# Mutational analysis of a minibinder against an archaeal amino acid-binding protein

The target is an amino acid-binding protein from Archaea.

Target sequence: MWKSITNFFEGAPAKLKVARLMVELGFSINEAGRIVCGNVEISDADLSRAAGVDRRVVRQTVEEIMKDPLMKRIFSGIKPAGSFLKEIAPALGYGVVEVRAKSDAVGVIFHVTKYISEAGISIRQILAEDPELNPDPKLMIITDTKVPGEVISKLLTIPTVTKVSVS

Starting binder sequence: SEGRMKAAWGNFPTDATYRYEDGRLKLKMTFAGVEYEAEADLDNPDEPPDITSDEDELDPNAVDLLEAIAAALVNQ

The two are predicted to dock like this:
Amino acid sequence: MWKSITNFFEGAPAKLKVARLMVELGFSINEAGRIVCGNVEISDADLSRAAGVDRRVVRQTVEEIMKDPLMKRIFSGIKPAGSFLKEIAPALGYGVVEVRAKSDAVGVIFHVTKYISEAGISIRQILAEDPELNPDPKLMIITDTKVPGEVISKLLTIPTVTKVSVS
Amino acid sequence: SEGRMKAAWGNFPTDATYRYEDGRLKLKMTFAGVEYEAEADLDNPDEPPDITSDEDELDPNAVDLLEAIAAALVNQ
């Protein structure tokens, strides 16, 4: 996904700043070519100030995205992360497992979900932070019931895992 | 039976749809505008799923999500 975006704006660093900030803030482009965050319209001027670029660069960026079928699909699908369940999950009776691992850790998401599901615990959400946007990205798993200590011990046996937090 | 699994990578949410059919788990997922299909053998849950897409190259983040979703569902 990021390779597609960076290649599309190759040679256009100001436009890439706009596109990157849109992904970072969860801003999408609706069918009318307007920048939105959910149902809230974001003005070109506000985004241009945040990105440190001319407002015309913002409009040009949007227009170029809308001309390319793949970029249009990517930027129409952006939403702010659904991590709201993390903060309210305990009040709803759900479990939260946060896992941190070394960078370059292949297969961490797979092994974490495997151990949780083998314990008979249903997974409701899988939320992986974008390492391009987060210097210390986390994997968050929302479960139907709290994860017991024996499962946490298994997660810590994964060689690349450095920290497991539960709530 | 059929169902949905919610996942997200950064600000790119997805709903993977799944069904169990003939001893196999079949998944469909749209990620960053690209459609993916995956199929896993319920009798061999440690085997990675077979993943295909509409594009020539598989996005590694989509592959990671599909493998995790398959792992979550093969033992249910």

All structures and binding outcomes here are predictions, with no experimental measurements behind them.

## 1. Candidate A8F

Binder A8, in strand 2, forms backbone hydrogen bonds with target I126 and A128. Relative to the baseline, which is the starting design, A8F is predicted to bind worse. No reliable bound structure emerges. A phenyl ring may be too bulky to let the binder and target strands pair closely.

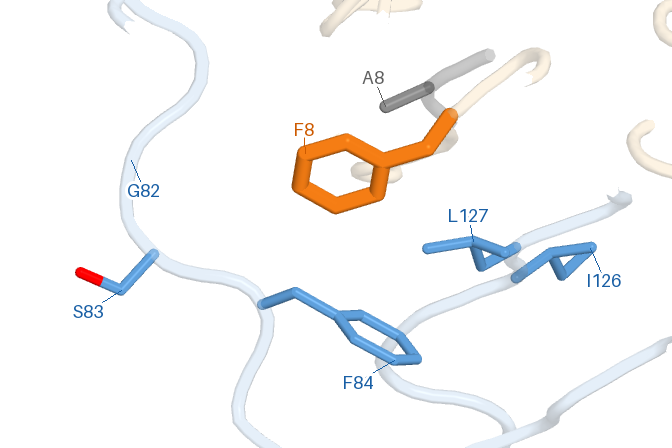
A8F near target G82, F84, I126 and L127, with the old side chain in gray, the new one in orange and target residues in blue. In every panel, a dashed line is a polar contact in that particular model; the discussion ignores those that don't recur across predictions.

## 2. Candidate A72Q

Binder A72, in helix 1, rests against target I123. Modelling of A72Q against the target places it far below the baseline. The candidate cannot be positioned with confidence. Glutamine is probably too long and too polar for a site where a methyl group meets a hydrophobic side chain.

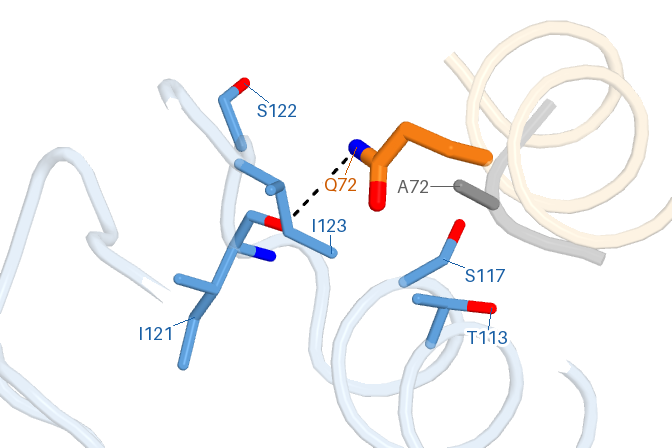
A72Q with target T113, S117, I121 and I123.

## 3. Candidate A8L

A8L puts a branched aliphatic side chain on the binder residue whose backbone pairs with target I126 and A128. Predicted binding under A8L is impaired. The bound arrangement is uncertain, but the similar results for leucine and phenylalanine suggest that position 8 has little room, whether the side chain is aromatic or not.

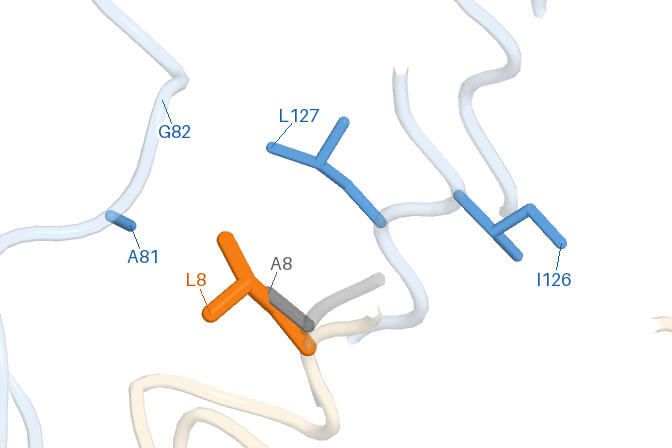
A8L with target A81, G82, I126 and L127.

## 4. Candidate M5Y

Binder M5, in strand 1, makes a nonpolar contact with target I123. Introducing M5Y sharply lowers the binder's predicted affinity. There is no dependable model of the new contacts. One possible cause is the tyrosine hydroxyl, which would be costly to bury against a hydrophobic surface without a hydrogen-bonding partner.

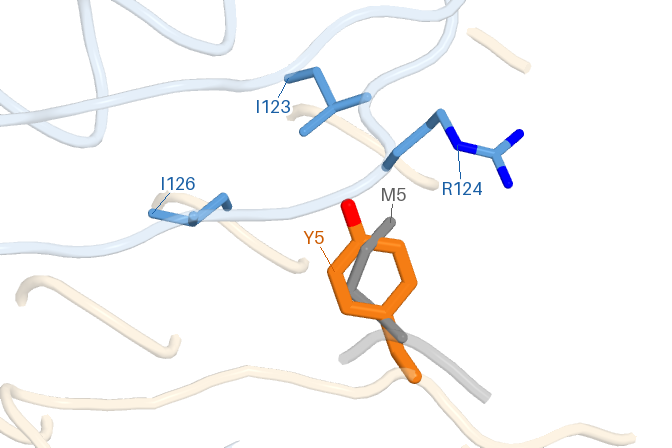
M5Y with target I123, R124 and I126.

## 5. Candidate F12I

Binder F12 extends from a loop into a hydrophobic patch formed by target M1, V23, I74 and I78. In the F12I variant, the modelled interaction is weakened. Its geometry remains unresolved. Isoleucine is also hydrophobic, but it is shorter and branches near the backbone, so it probably covers the patch less fully than the ring.

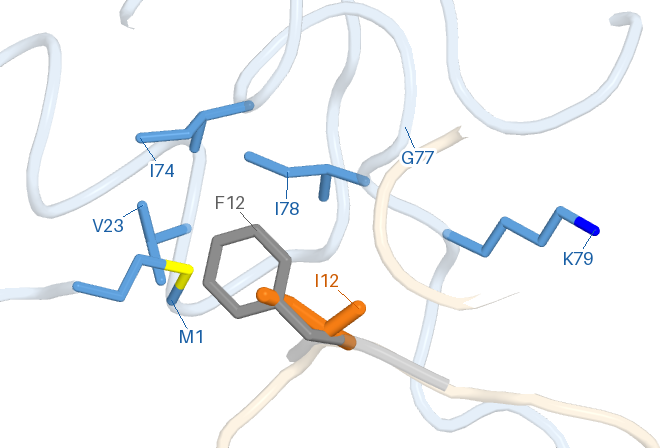
F12I with target M1, V23, I74 and I78.

## 6. Candidate I69L

Binder I69, in helix 1, only grazes target I126. With I69L, the binder is expected to bind less avidly than the baseline. No convincing complex is obtained, and the marginal original contact does not explain why an isomer of the same residue should fare worse.

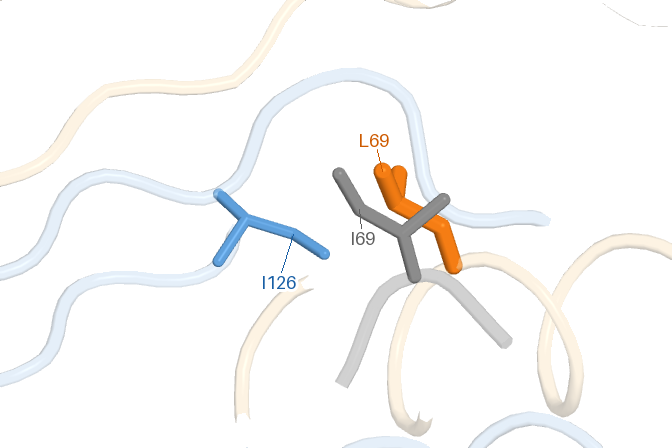
I69L with target I126.

## 7. Candidate F12H

F12H substitutes an imidazole for the binder's phenyl ring among target M1, V23, I74 and I78. Relative to the baseline, it is predicted to bind far worse. Where the histidine would sit is unclear. Its ring is smaller and much more polar, and the larger loss than with isoleucine suggests that hydrophobicity matters more here than a flat shape alone.

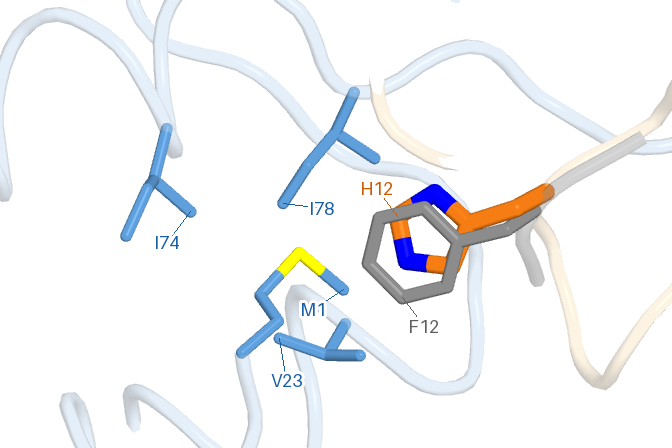
F12H with target M1, V23, I74 and I78.

## 8. Candidate L65V

Binder L65, in helix 1, makes a glancing contact with target I126. Modelling of L65V places it far below the baseline and yields no trustworthy binding mode. So light a contact hardly accounts for the loss. Valine is shorter and less favorable in helices than leucine, so it may disturb the binder's own structure.

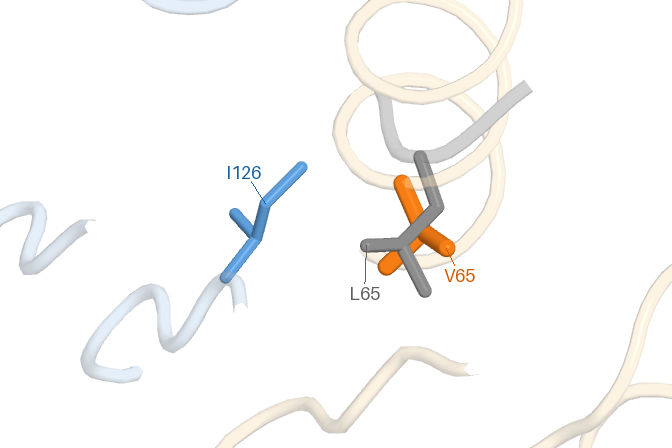
L65V with target I126.

## 9. Candidate F12Y

F12Y adds a hydroxyl to the binder ring that lies against target M1, V23, I74 and I78. Computed binding under this mutation is impaired. The new contacts cannot be assigned reliably, but the hydroxyl may crowd the patch or lose its hydration there. Together, the substitutions at this position point to a need for both the shape and the nonpolar character of phenylalanine.

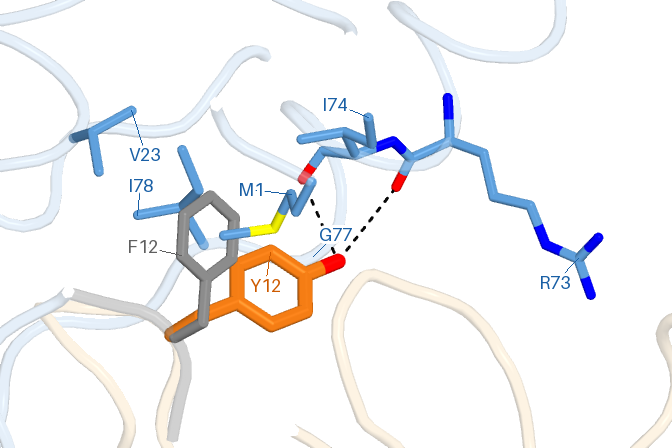
F12Y with target M1, V23, R73, I74 and I78.

## 10. Candidate N11Y

Binder loop residue N11 hydrogen-bonds to the backbone of target V23, E24 and A81. It also touches target G26, K79 and P80, and its own backbone bonds to that of K79. Introducing N11Y lowers the predicted affinity. The complex is poorly defined, and tyrosine is unlikely to reproduce the network that the compact asparagine amide makes.

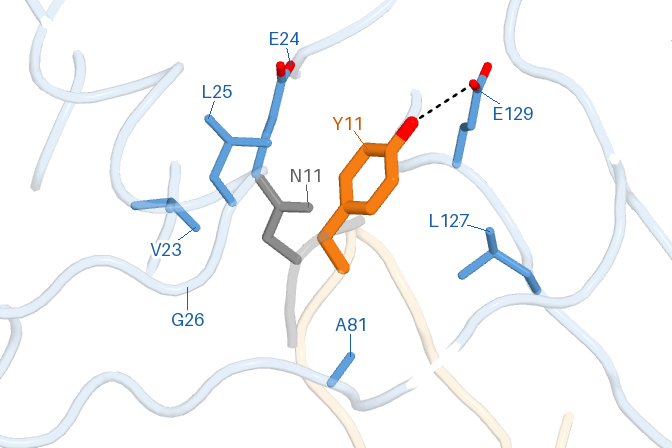
N11Y with target V23, E24, G26 and A81.

## 11. Candidate G10R

Binder G10, in the loop after strand 2, shares a backbone hydrogen bond with target A128. In the G10R variant, the computed interaction is weakened. No well-supported placement is found. Glycine permits close approach and unusual backbone angles, either of which an arginine side chain could prevent.

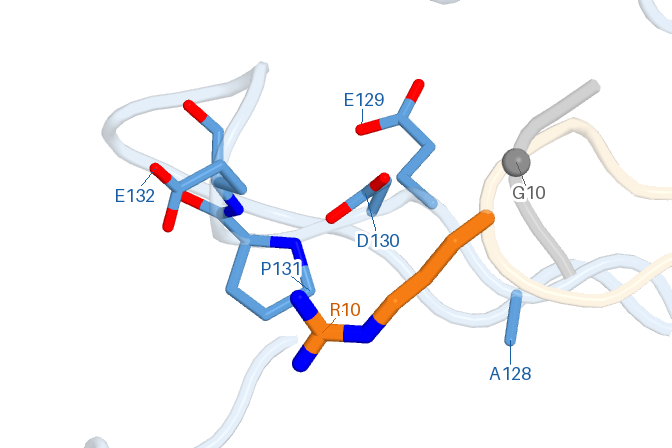
G10R, laid onto the earlier design's pose, with target A128, E129, D130, P131 and E132.

## 12. Candidate G10V

G10V places a beta-branched residue where the binder backbone bonds to target A128. With this mutation, the binder is expected to bind far less avidly. Its orientation on the target is uncertain. Valine is smaller than arginine yet fares worse, which suggests that bulk next to the backbone is especially hard for this loop to accommodate.

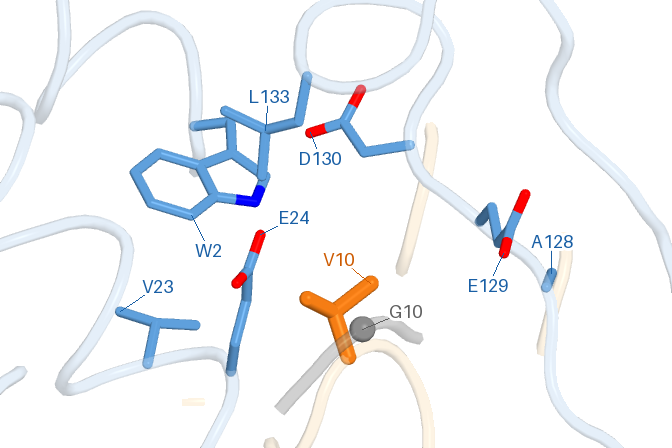
G10V with target W2, V23, E24, A128 and D130.

## 13. Candidate I69F

I69F enlarges the binder helix residue that lightly brushes target I126. Relative to the baseline, it is predicted to bind about the same, and it is not carried forward.

F69 now packs against target I126, while binder D64 gains contact with target G107 and hydrogen bonds to the backbone of G107 and I109. However, binder M5 loses target I123, and the backbones of binder A68 and A71 lose their hydrogen bonds to target T113 and S117, respectively. The gains and losses plausibly cancel.

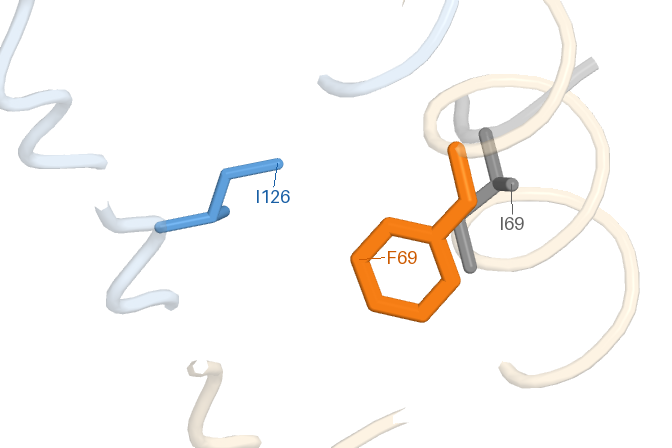
I69F with target I126.

## 14. Candidate M5F

M5F replaces the flexible binder methionine beside target I123 with a phenyl side chain. Modelling against the target places it far above the baseline, and it becomes the new baseline.

F5 keeps the contact with target I123 and also reaches I126. Elsewhere, binder W9 gains a hydrogen bond to target D130, and binder D64 meets target G107 and bonds to its backbone. Binder A68 and A71 give up their backbone hydrogen bonds to target T113 and S117, and A71 no longer touches target K114. The likely benefit is fuller coverage of the target isoleucines by a rigid, nonpolar ring. Tyrosine differs only by its hydroxyl, so the contrast with M5Y suggests that this site has no place for that group.

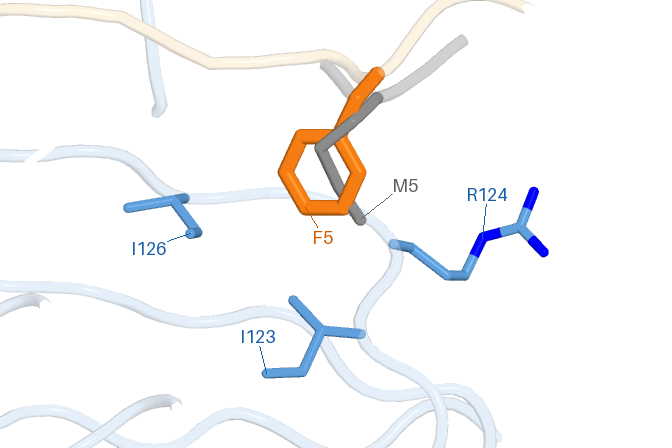
M5F with target I123, R124 and I126.

## 15. Candidate D50P

Binder D50, in strand 6, has no persistent contact with the target. Predicted binding under D50P is severely impaired relative to the M5F baseline.

The proline makes no lasting target contact either. Binder D59 gains a hydrogen bond to the backbone of target M1, but binder W9 loses its bond to target D130, and binder L65 loses contact with target I109. The effect is probably indirect: proline lacks an amide hydrogen and restricts the backbone, so it could distort the sheet that supports the interface.

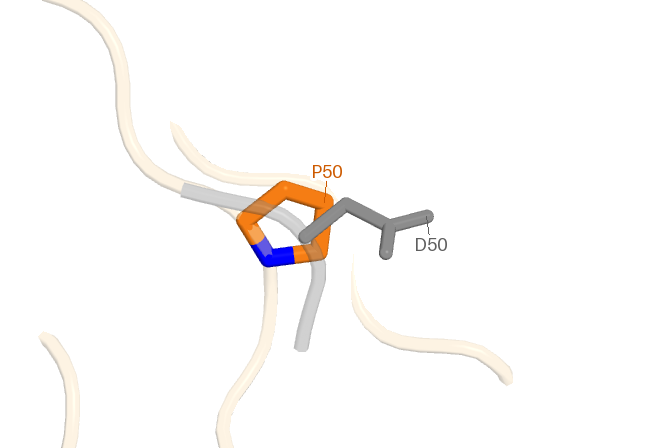
D50P, with no target residue close enough to be drawn.

## 16. Candidate N61W

Binder N61, near the start of helix 1, does not consistently touch the target. Introducing N61W raises the predicted affinity, and the baseline becomes M5F+N61W.

W61 lies against target A105, V106, I109 and P131, while binder L65 gives up its contact with I109. The large indole appears to span a nonpolar surface that the short, polar asparagine leaves unused, extending the interface.

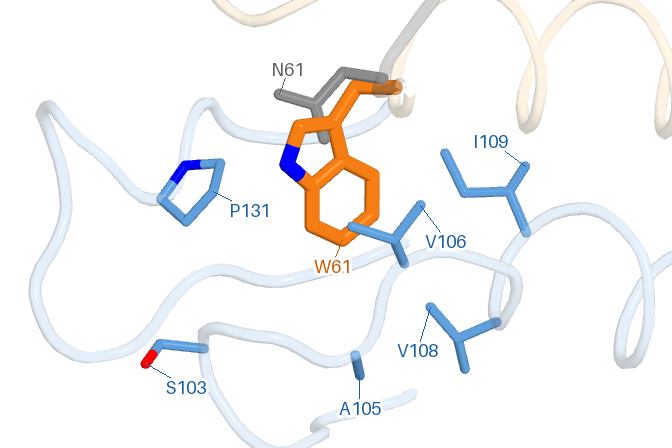
N61W with target A105, V106, I109 and P131.

## 17. Candidate D64A

In the baseline, binder D64 in helix 1 touches target V106, G107 and I109 and hydrogen-bonds to the backbone of G107, V108, I109 and F110. In the D64A variant, the modelled interaction is weakened, so the aspartate stays.

A64 retains only the contact with target V106. Binder W9 picks up target E129, and binder L65 loses target I126. The aspartate probably caps the start of a target helix, where exposed backbone NH groups suit a negative carboxylate. A methyl group cannot accept those hydrogen bonds.

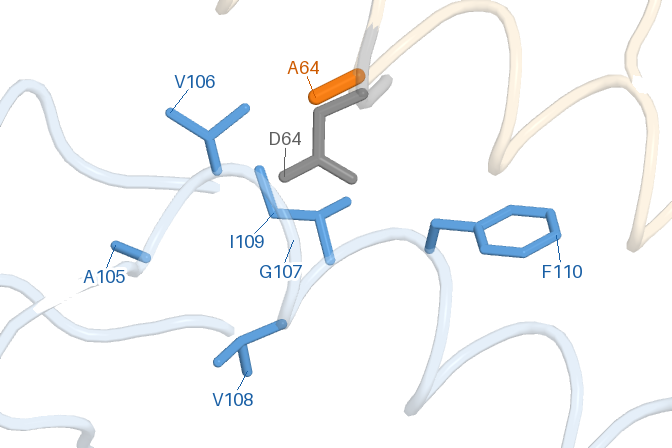
D64A with target V106, G107, V108, I109 and F110.

## 18. Candidate E55L

Binder E55 lies in a loop and has no stable partner on the target. With E55L, the binder is expected to bind less avidly, and the mutation is not kept.

L55 reaches target L70, and binder D46 is no longer close to the like-charged target E118, but binder W61 loses target I109. These mixed changes do not clearly explain the result. Poorer seating of the tryptophan, or the cost of a partly exposed leucine, may outweigh the new contact.

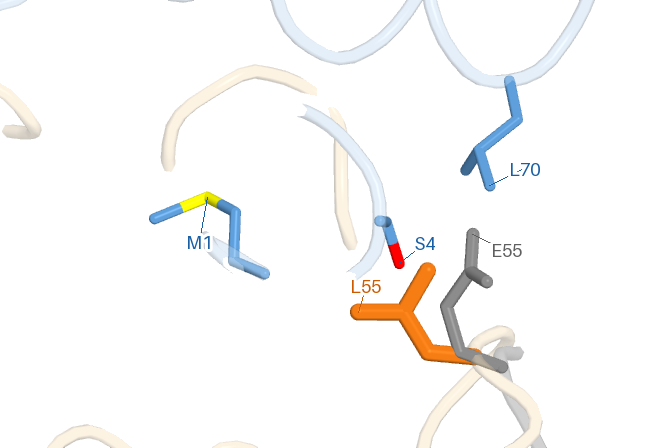
E55L, with the old binder laid onto the new pose, near target M1, S4 and L70.

## Final design and target preferences

The best design is M5F+N61W. It is predicted to bind far better than the starting design, and its interface is modelled with confidence.

Final binder sequence: SEGRFKAAWGNFPTDATYRYEDGRLKLKMTFAGVEYEAEADLDNPDEPPDITSDEDELDPWAVDLLEAIAAALVNQ

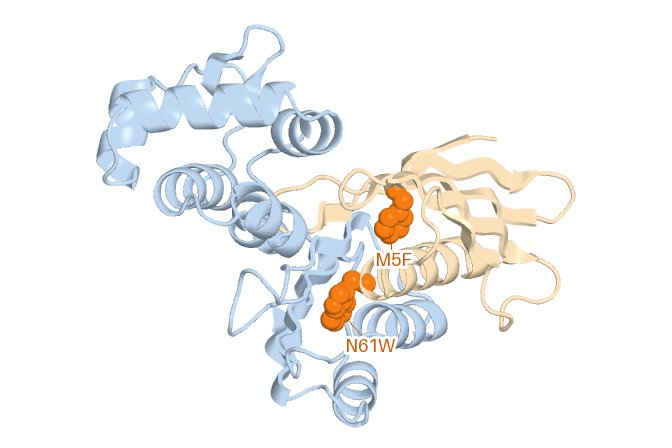
The whole final complex, with the target in pale blue, the binder in pale orange and the side chains changed by M5F+N61W as orange spheres.

The predictions favor a binder that pairs its backbone with the target strand at I126 and A128, using K6, A8 and G10. Alanine at binder position 8 and glycine at 10 outperform the larger residues tried. Compact polar side chains add hydrogen bonds to the target backbone: an asparagine at binder position 11 for target V23, E24 and A81, and an aspartate at 64 for target G107 through F110.

Around these bonds, the predictions favor aromatic side chains on the target's hydrophobic patches. Binder F5 covers target I123 and I126, binder F12 covers target M1, V23, I74 and I78, and binder W61 covers target A105, V106, I109 and P131. Along the binder helix, leucine is preferred to valine at 65 and alanine to glutamine at 72, while 69 accepts isoleucine or phenylalanine better than leucine.

The predictions disfavor hydroxyl-bearing rings at binder positions 5 and 12, smaller or more polar replacements at 12, added bulk at 8, 10, 11 and 72, removal of the carboxylate at 64, and proline at strand position 50. An extra hydrophobic contact, as at 55 or 69, brings no assured gain in predicted binding when existing contacts are lost along with it.